Q: What is the starting design, and how does it sit on its target? The target is an AraC family ligand binding domain-containing protein from Halomonadaceae, possibly just one domain of it.

Target sequence: MLNIPLSDVDHVARPLVAIGTDYSPGTLLDFHTHRRAQFLYGMTGVMEVNTDDGTWMVPPFSGVWLPEGKRHQVRMNEVSTRSLYIEPHVAPRTSPNCEVLVVTPLLHHLLLASAHIPALYKENGRDGALAQLLLYETGTGSGPATVCAPAP

Starting binder sequence: NNRAVPIPVTLRPDGDSSFPVTVMYLPNGLVAMRNKSPDFSLSDMRQKRLSDNEVEVTFVAKDKKTGKEYKLRLLVRLDGDRLTVEQIR

Folding the sequences together gives this model.
């Protein structure tokens, strides 16, 4: 789905909601929370992600994992995004901390395709398979996953 | 290895102040940054690869108390398996 608010679709009985959004230069997403965990992928520009635990400066072709209920603010400098909003009980990551992930070529193309997944996708069809692969590829157990730990 | 390498850095926007950040060298050769300082905000991060083993990172640090802005420049160097970060100029 493209350029729609999460609030329109957050209630759907699906483990994953995928939304692509194009942000103008200097767009500020004020501090907010939502019950679904989020994988936020920026294809262009730098994302400035602010949380109670600090600020991340995230380059293009990288994503940020935002745990369920994590209070966050994002400044976009002309960023095309793909977000996955994931039900807590199926979240592929369990850390209470935000994490920066490098997006592989496979995950990049899966995220591009995710914009065409409707809110009420057929779970046993192609879009359901795509949603399951997205959950797998954003997890800690497969592909390149990056944990942003503090330096010792 | 496909994990970010965190590198602690003390930034000195002028001769009188300093604050810590973490530079994260990503597996794709790009750099992310984490700032936990309550006194400075970061913006406008840009990066330029200078060679196979050198990346220049530029960004703005704003002193939240005074509103003064500083343009900072880091050199991230890979020497074998070792990553180093140096603030230049």
């Amino acid at each position: 789905m493209l350029n729609i608010p999460l609030s329109d679709v957050d209630h759907v009985a699906r483990p994953l909601v995928a939304i692509g959004t194009d942000y103008s230069p200097g767009t500020l997403l004020d501090f907010h929370t939502h019950r679904r965990a989020q994988f936020l992928y920026g294809m262009t520009g730098v994302m400035e992600v602010n949380t109670d635990d600090g600020t991340w400066m995230v380059p293009p072709f990288s994503g940020v994992w935002l745990p369920e209920g994590k209070r966050h603010q994002v400044r976009m400098n002309e960023v095309s995004t793909r977000s996955l909003y994931i039900e807590p009980h199926v979240a592929p990551r369990t850390s209470p901390n935000c994490e920066v992930l490098v997006v592989t070529p496979l995950l990049h193309h899966l995220l591009l395709a995710s914009a065409h997944i409707p809110a009420l996708y057929k779970e046993n069809g192609r879009d359901g398979a795509l949603a399951q692969l997205l959950l797998y590829e954003t997890g800690t157990g497969s592909g390149p996953a990056t944990v942003c730990a503090p330096a010792p | 290895n496909n994990r970010a390498v965190p590198i602690p850095v003390t930034l000195r926007p002028d001769g009188d102040s300093s604050f810590p950040v973490t530079v994260m060298y990503l597996p794709n050769g790009l750099v992310a940054m984490r700032n936990k300082s309550p006194d400075f905000s970061l913006s406008d991060m840009r990066q330029k690869r200078l060679s196979d083993n050198e990346v220049e990172v530029t960004f703005v640090a704003k002193d939240k108390k005074t509103g003064k802005e500083y343009k900072l420049r880091l050199l991230v160097r890979l020497d074998g398996d070792r990553l180093t970060v140096e603030q230049i100029r």

A: Every structure and binding outcome here is a prediction from a modeled interface, not a measurement. The design is an 89-residue minibinder whose third strand pairs with a target strand, with backbone hydrogen bonds from binder M33 and N35 to target M57 and T55. Binder M24 and R34 rest against target W56, and R34 also bonds to the backbone of target D53. Binder L26, L30, L42 and M45 cover the hydrophobic patch around target M57 and P59, while L26, P27 and N28 meet target V102.

Q: What does the replacement P27L do?

A: It is expected to reduce affinity sharply. Binder P27 sits in a loop against target V102, and with leucine there, no reliable bound arrangement emerges. Proline restricts the backbone, so it may help shape this loop. The starting design remains the current lead.

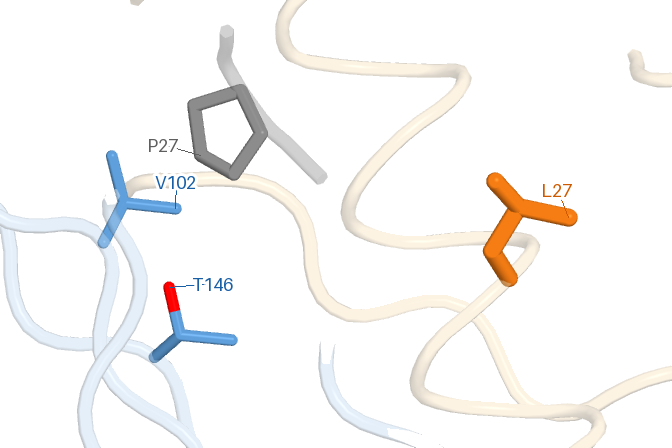
P27L is overlaid on the earlier pose near target V102 and T146, with the old side chain gray, the new one orange and target residues blue. In every panel, a dashed line is a polar contact in that particular model; the discussion ignores those that don't recur across predictions.

Q: How about M24R with Q47M?

A: This mutant is a far poorer predicted binder, with no dependable pose, and is dropped. Binder M24, in the second strand, lies against target W56, while Q47 in the fifth only grazes target P59. A charge at a hydrophobic contact could be costly, but the two effects cannot be separated.

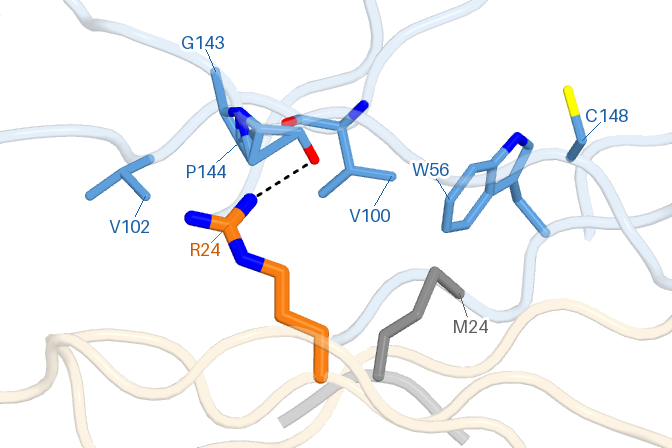
M24R is shown with target residues including W56, V100, V102 and P144.

Q: And P6A, in the first strand?

A: The predicted effect is positive. Proline makes no lasting target contact, whereas alanine forms backbone hydrogen bonds with target A145 and V147. Alanine has the amide hydrogen that proline lacks, which probably helps it pair with this target loop. The pose shifts: binder R3 and A4 settle against target S142 and P144, binder N28 bonds to the backbone of target F61, and L26 and N28 leave target V102. This mutant becomes the current lead.

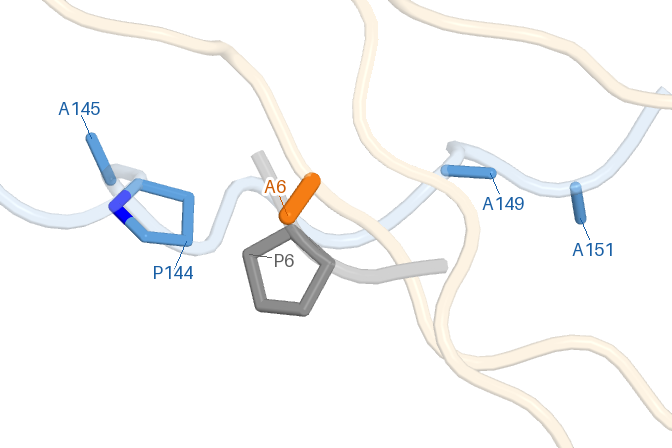
P6A is shown with target P144, A145, A149 and A151.

Q: What happens with S43N, in the fourth strand?

A: It is expected to reduce affinity, so serine stays. Both side chains only brush target E48 and M57, and asparagine also skims target R75. Binder R3 loses its contact with target S142, but these small differences do not clearly explain the result.

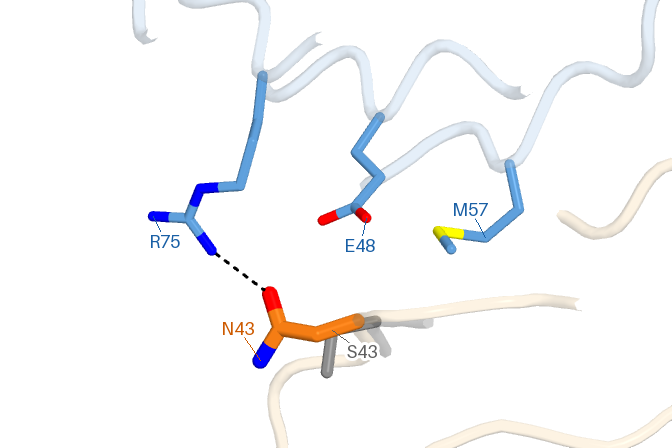
S43N is shown with target E48, M57 and R75.

Q: What about M33L together with L42I?

A: The pair makes a better predicted binder, and both replacements join the current lead. Both positions still press on target M57, and position 33 keeps its backbone bond there. Leucine is less flexible than methionine and isoleucine favors strands, so the sheet may be steadier, though neither can take the credit alone.

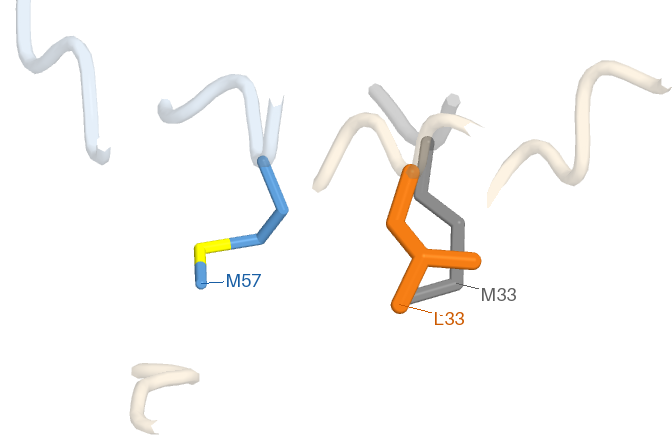
M33L is shown beside target M57.

Q: Does N1S matter?

A: Predicted affinity is essentially unchanged. Neither residue holds a contact with the target from this end of the chain, and the current lead keeps N1.

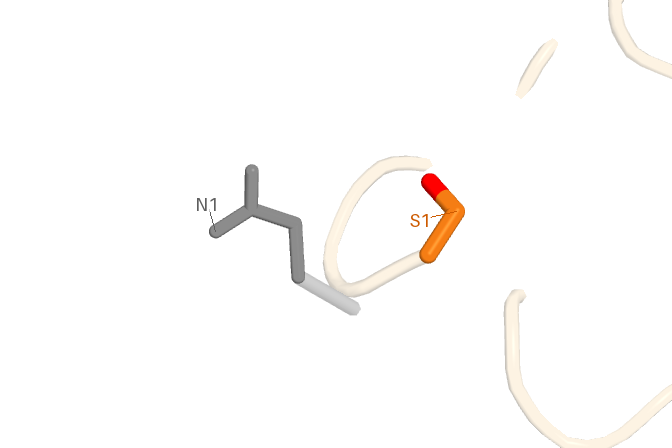
N1S is shown with no target residue close enough to draw.

Q: How do the loop replacements N2T and M45L fare together?

A: Their predicted effect is negative, and neither is kept. Binder M45 spans target V46, M57 and P59, but leucine misses P59, perhaps for lack of reach. Threonine at position 2 still grazes target V102 but gives up faint contacts with T104 and S142. Binder A4 gains a backbone bond to target A145. Either replacement could be responsible for the decline.

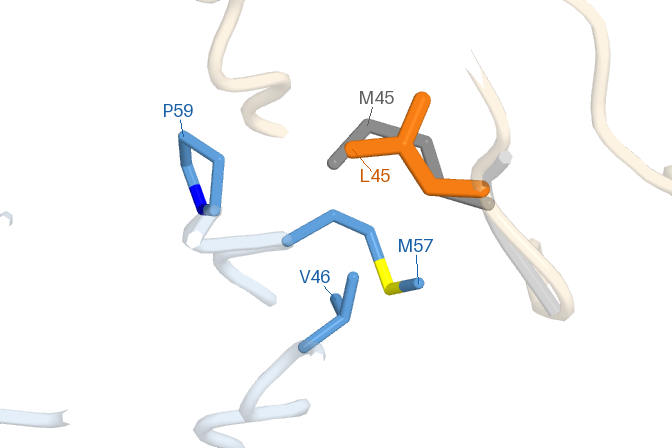
M45L is shown with target V46, M57 and P59.

Q: What about R34H, in the third strand?

A: It is expected to enhance affinity. In the current lead, R34 lies against target W56 but no longer bonds to the backbone of target D53. Histidine does both, plausibly because its compact ring can sit against tryptophan while placing a polar nitrogen near that backbone. H34 is carried forward.

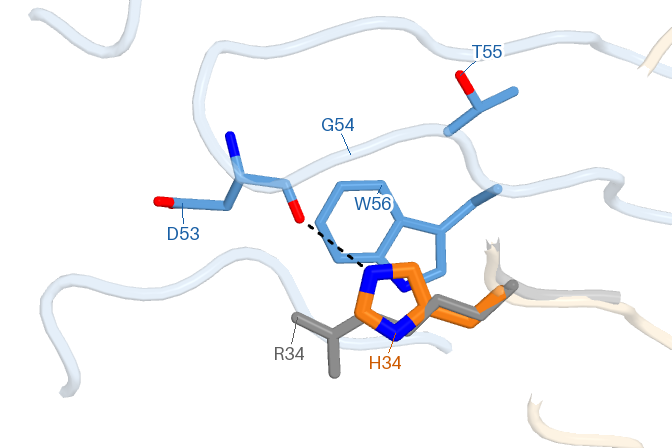
R34H is shown with target D53, G54, T55 and W56.

Q: What does P27F do?

A: The predicted effect is neutral, so proline stays. Phenylalanine only skims target V102, while binder L26 moves from target P59 to V102. Binder M24 and A32 gain contact with target W56, and binder A4 loses target P144. These changes may cancel out. Proline is evidently not essential here, and the contacts do not explain why leucine fares so differently.

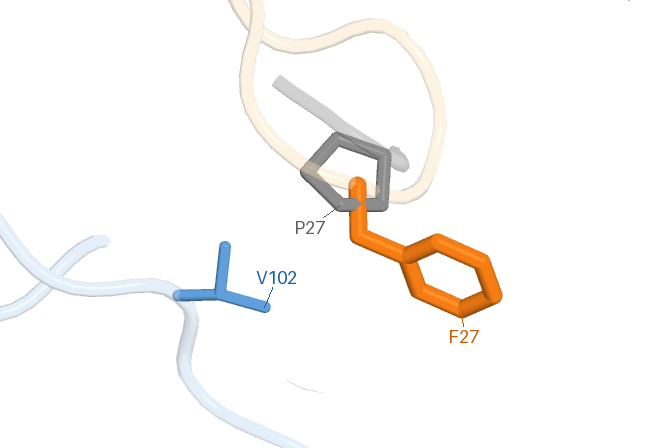
P27F is shown beside target V102.

Q: And A32R, in the third strand?

A: It is expected to reduce affinity greatly and is set aside. Alanine lightly touches target M57, P59 and V100, whereas the mutant has no trustworthy pose. A long, charged side chain probably fits badly in this hydrophobic space beside the paired strands.

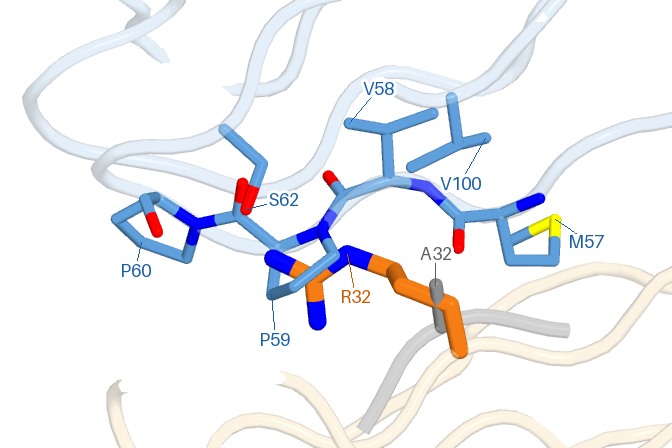
A32R is overlaid on the earlier pose near target residues including M57, P59 and V100.

Q: What if P8G is combined with P27F?

A: That gives a much poorer predicted binder, and the current lead stands. Binder F27 rests on target V102 as proline does, and position 8 has no stable target contact either way, but binder M45 loses target P59. Since P27F alone is neutral, P8G is implicated, by itself or in combination. Glycine may loosen the first strand.

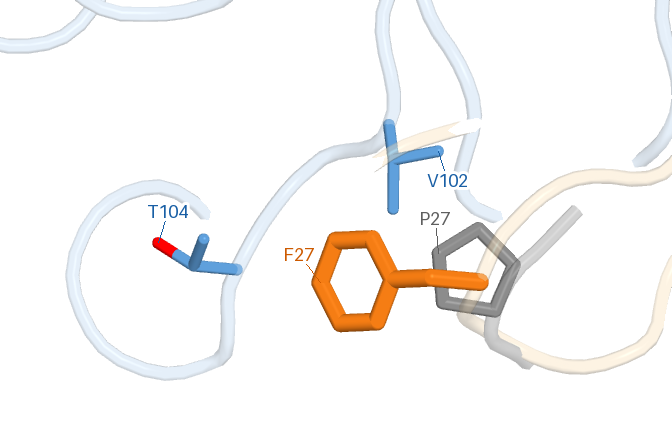
P27F is shown with target V102 and T104.

Q: How about L33M with H34R, restoring both starting residues?

A: The predicted effect is negative, so L33 and H34 stay. Position 33 keeps its contacts with target M57, while position 34 keeps target W56 but loses the bond to D53. A new hydrogen bond from the backbone of binder D44 to target E48 apparently does not compensate. This agrees with R34H alone, though L33M may contribute.

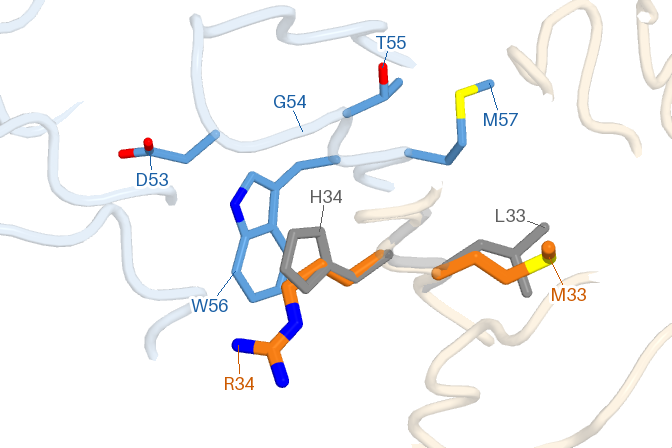
L33M and H34R are shown with target D53 through M57.

Q: What does V5I do in the first strand?

A: It leaves expected affinity about the same and is not adopted. Valine brushes target A145 and V147, and isoleucine only A145, so the extra bulk seems to find nothing to fill.

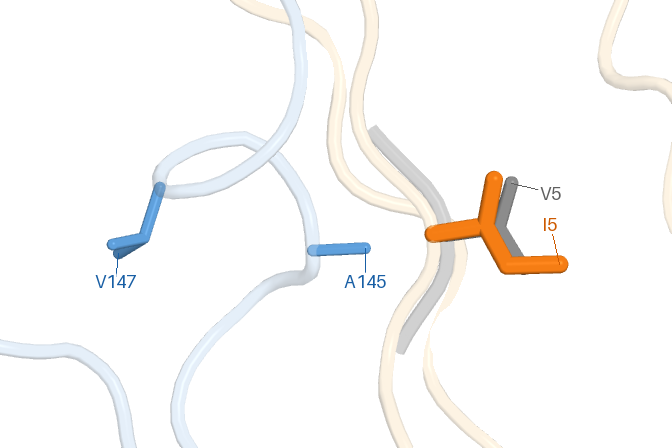
V5I is shown with target A145 and V147.

Q: And R3A, in the opening loop?

A: This mutant is a comparable predicted binder, and R3 stays. Alanine loses the contact with target S142, while binder M24 gains target W56 and the backbone of binder D44 bonds to target E48. The arginine contact appears dispensable, or those gains offset it.

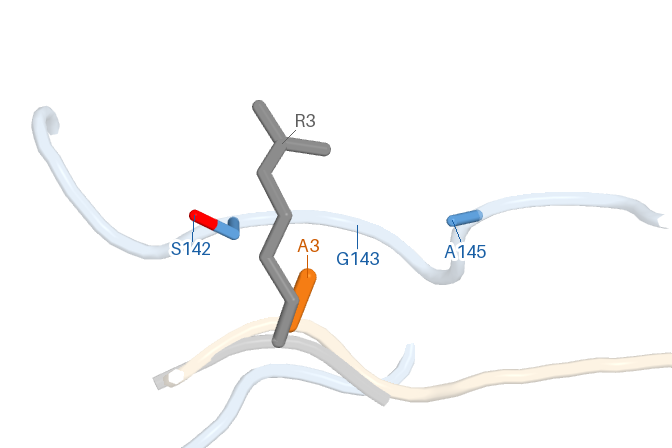
R3A is shown with target S142, G143 and A145.

Q: What happens with L33W?

A: It is expected to reduce affinity, so leucine is retained. Tryptophan preserves the packing and backbone bond with target M57. Binder M24 and A32 gain target W56 and V100, but binder M45 loses target P59, suggesting that the large ring disturbs nearby packing.

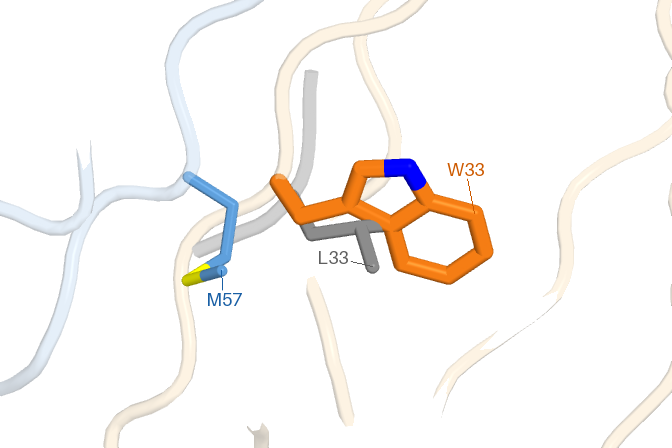
L33W is shown beside target M57.

Q: Which design is best overall?

A: The one carrying P6A, M33L, R34H and L42I. It is a far better predicted binder than the start, with a confidently modeled interface.

Final binder sequence: NNRAVAIPVTLRPDGDSSFPVTVMYLPNGLVALHNKSPDFSISDMRQKRLSDNEVEVTFVAKDKKTGKEYKLRLLVRLDGDRLTVEQIR

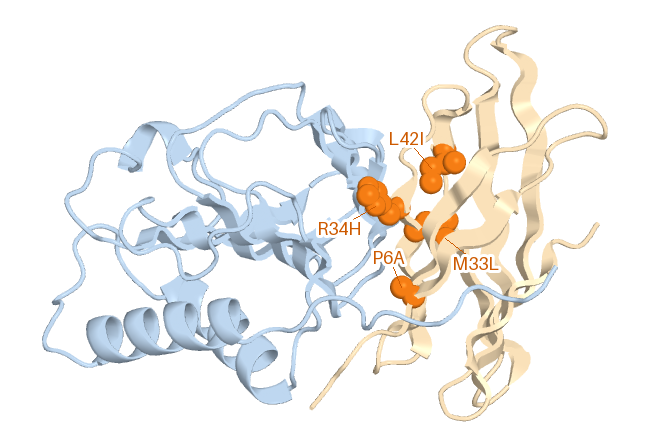
The final complex shows the target in pale blue, the binder in pale orange and the side chains that differ from the start as orange spheres.

Q: So what does this target want from a binder?

A: The predictions favor backbone pairing flanked by hydrophobic side chains of moderate size. Binder L33 and N35 pair with target M57 and T55, while H34 offers a ring to target W56 and a hydrogen bond to D53. Aliphatic L33 and I42 and flexible M45 surround target M57, and binder L26, L30 and M45 cover target P59. Every modeled pose that loses the M45 contact with P59 belongs to a poorer predicted binder.

Alanine is favored over proline at position 6, where the binder meets the target's end loop. In the final model, binder A4, A6 and M24 gather around target P144, A4 bonds to the backbone of target A145, and binder I7 lies on target V147.

The predictions argue against arginine at binder position 32, tryptophan at 33, leucine at 27 and asparagine at 43. Arginine at 24, glycine at 8 and leucine at 45 also look unfavorable, though each appears only alongside another replacement.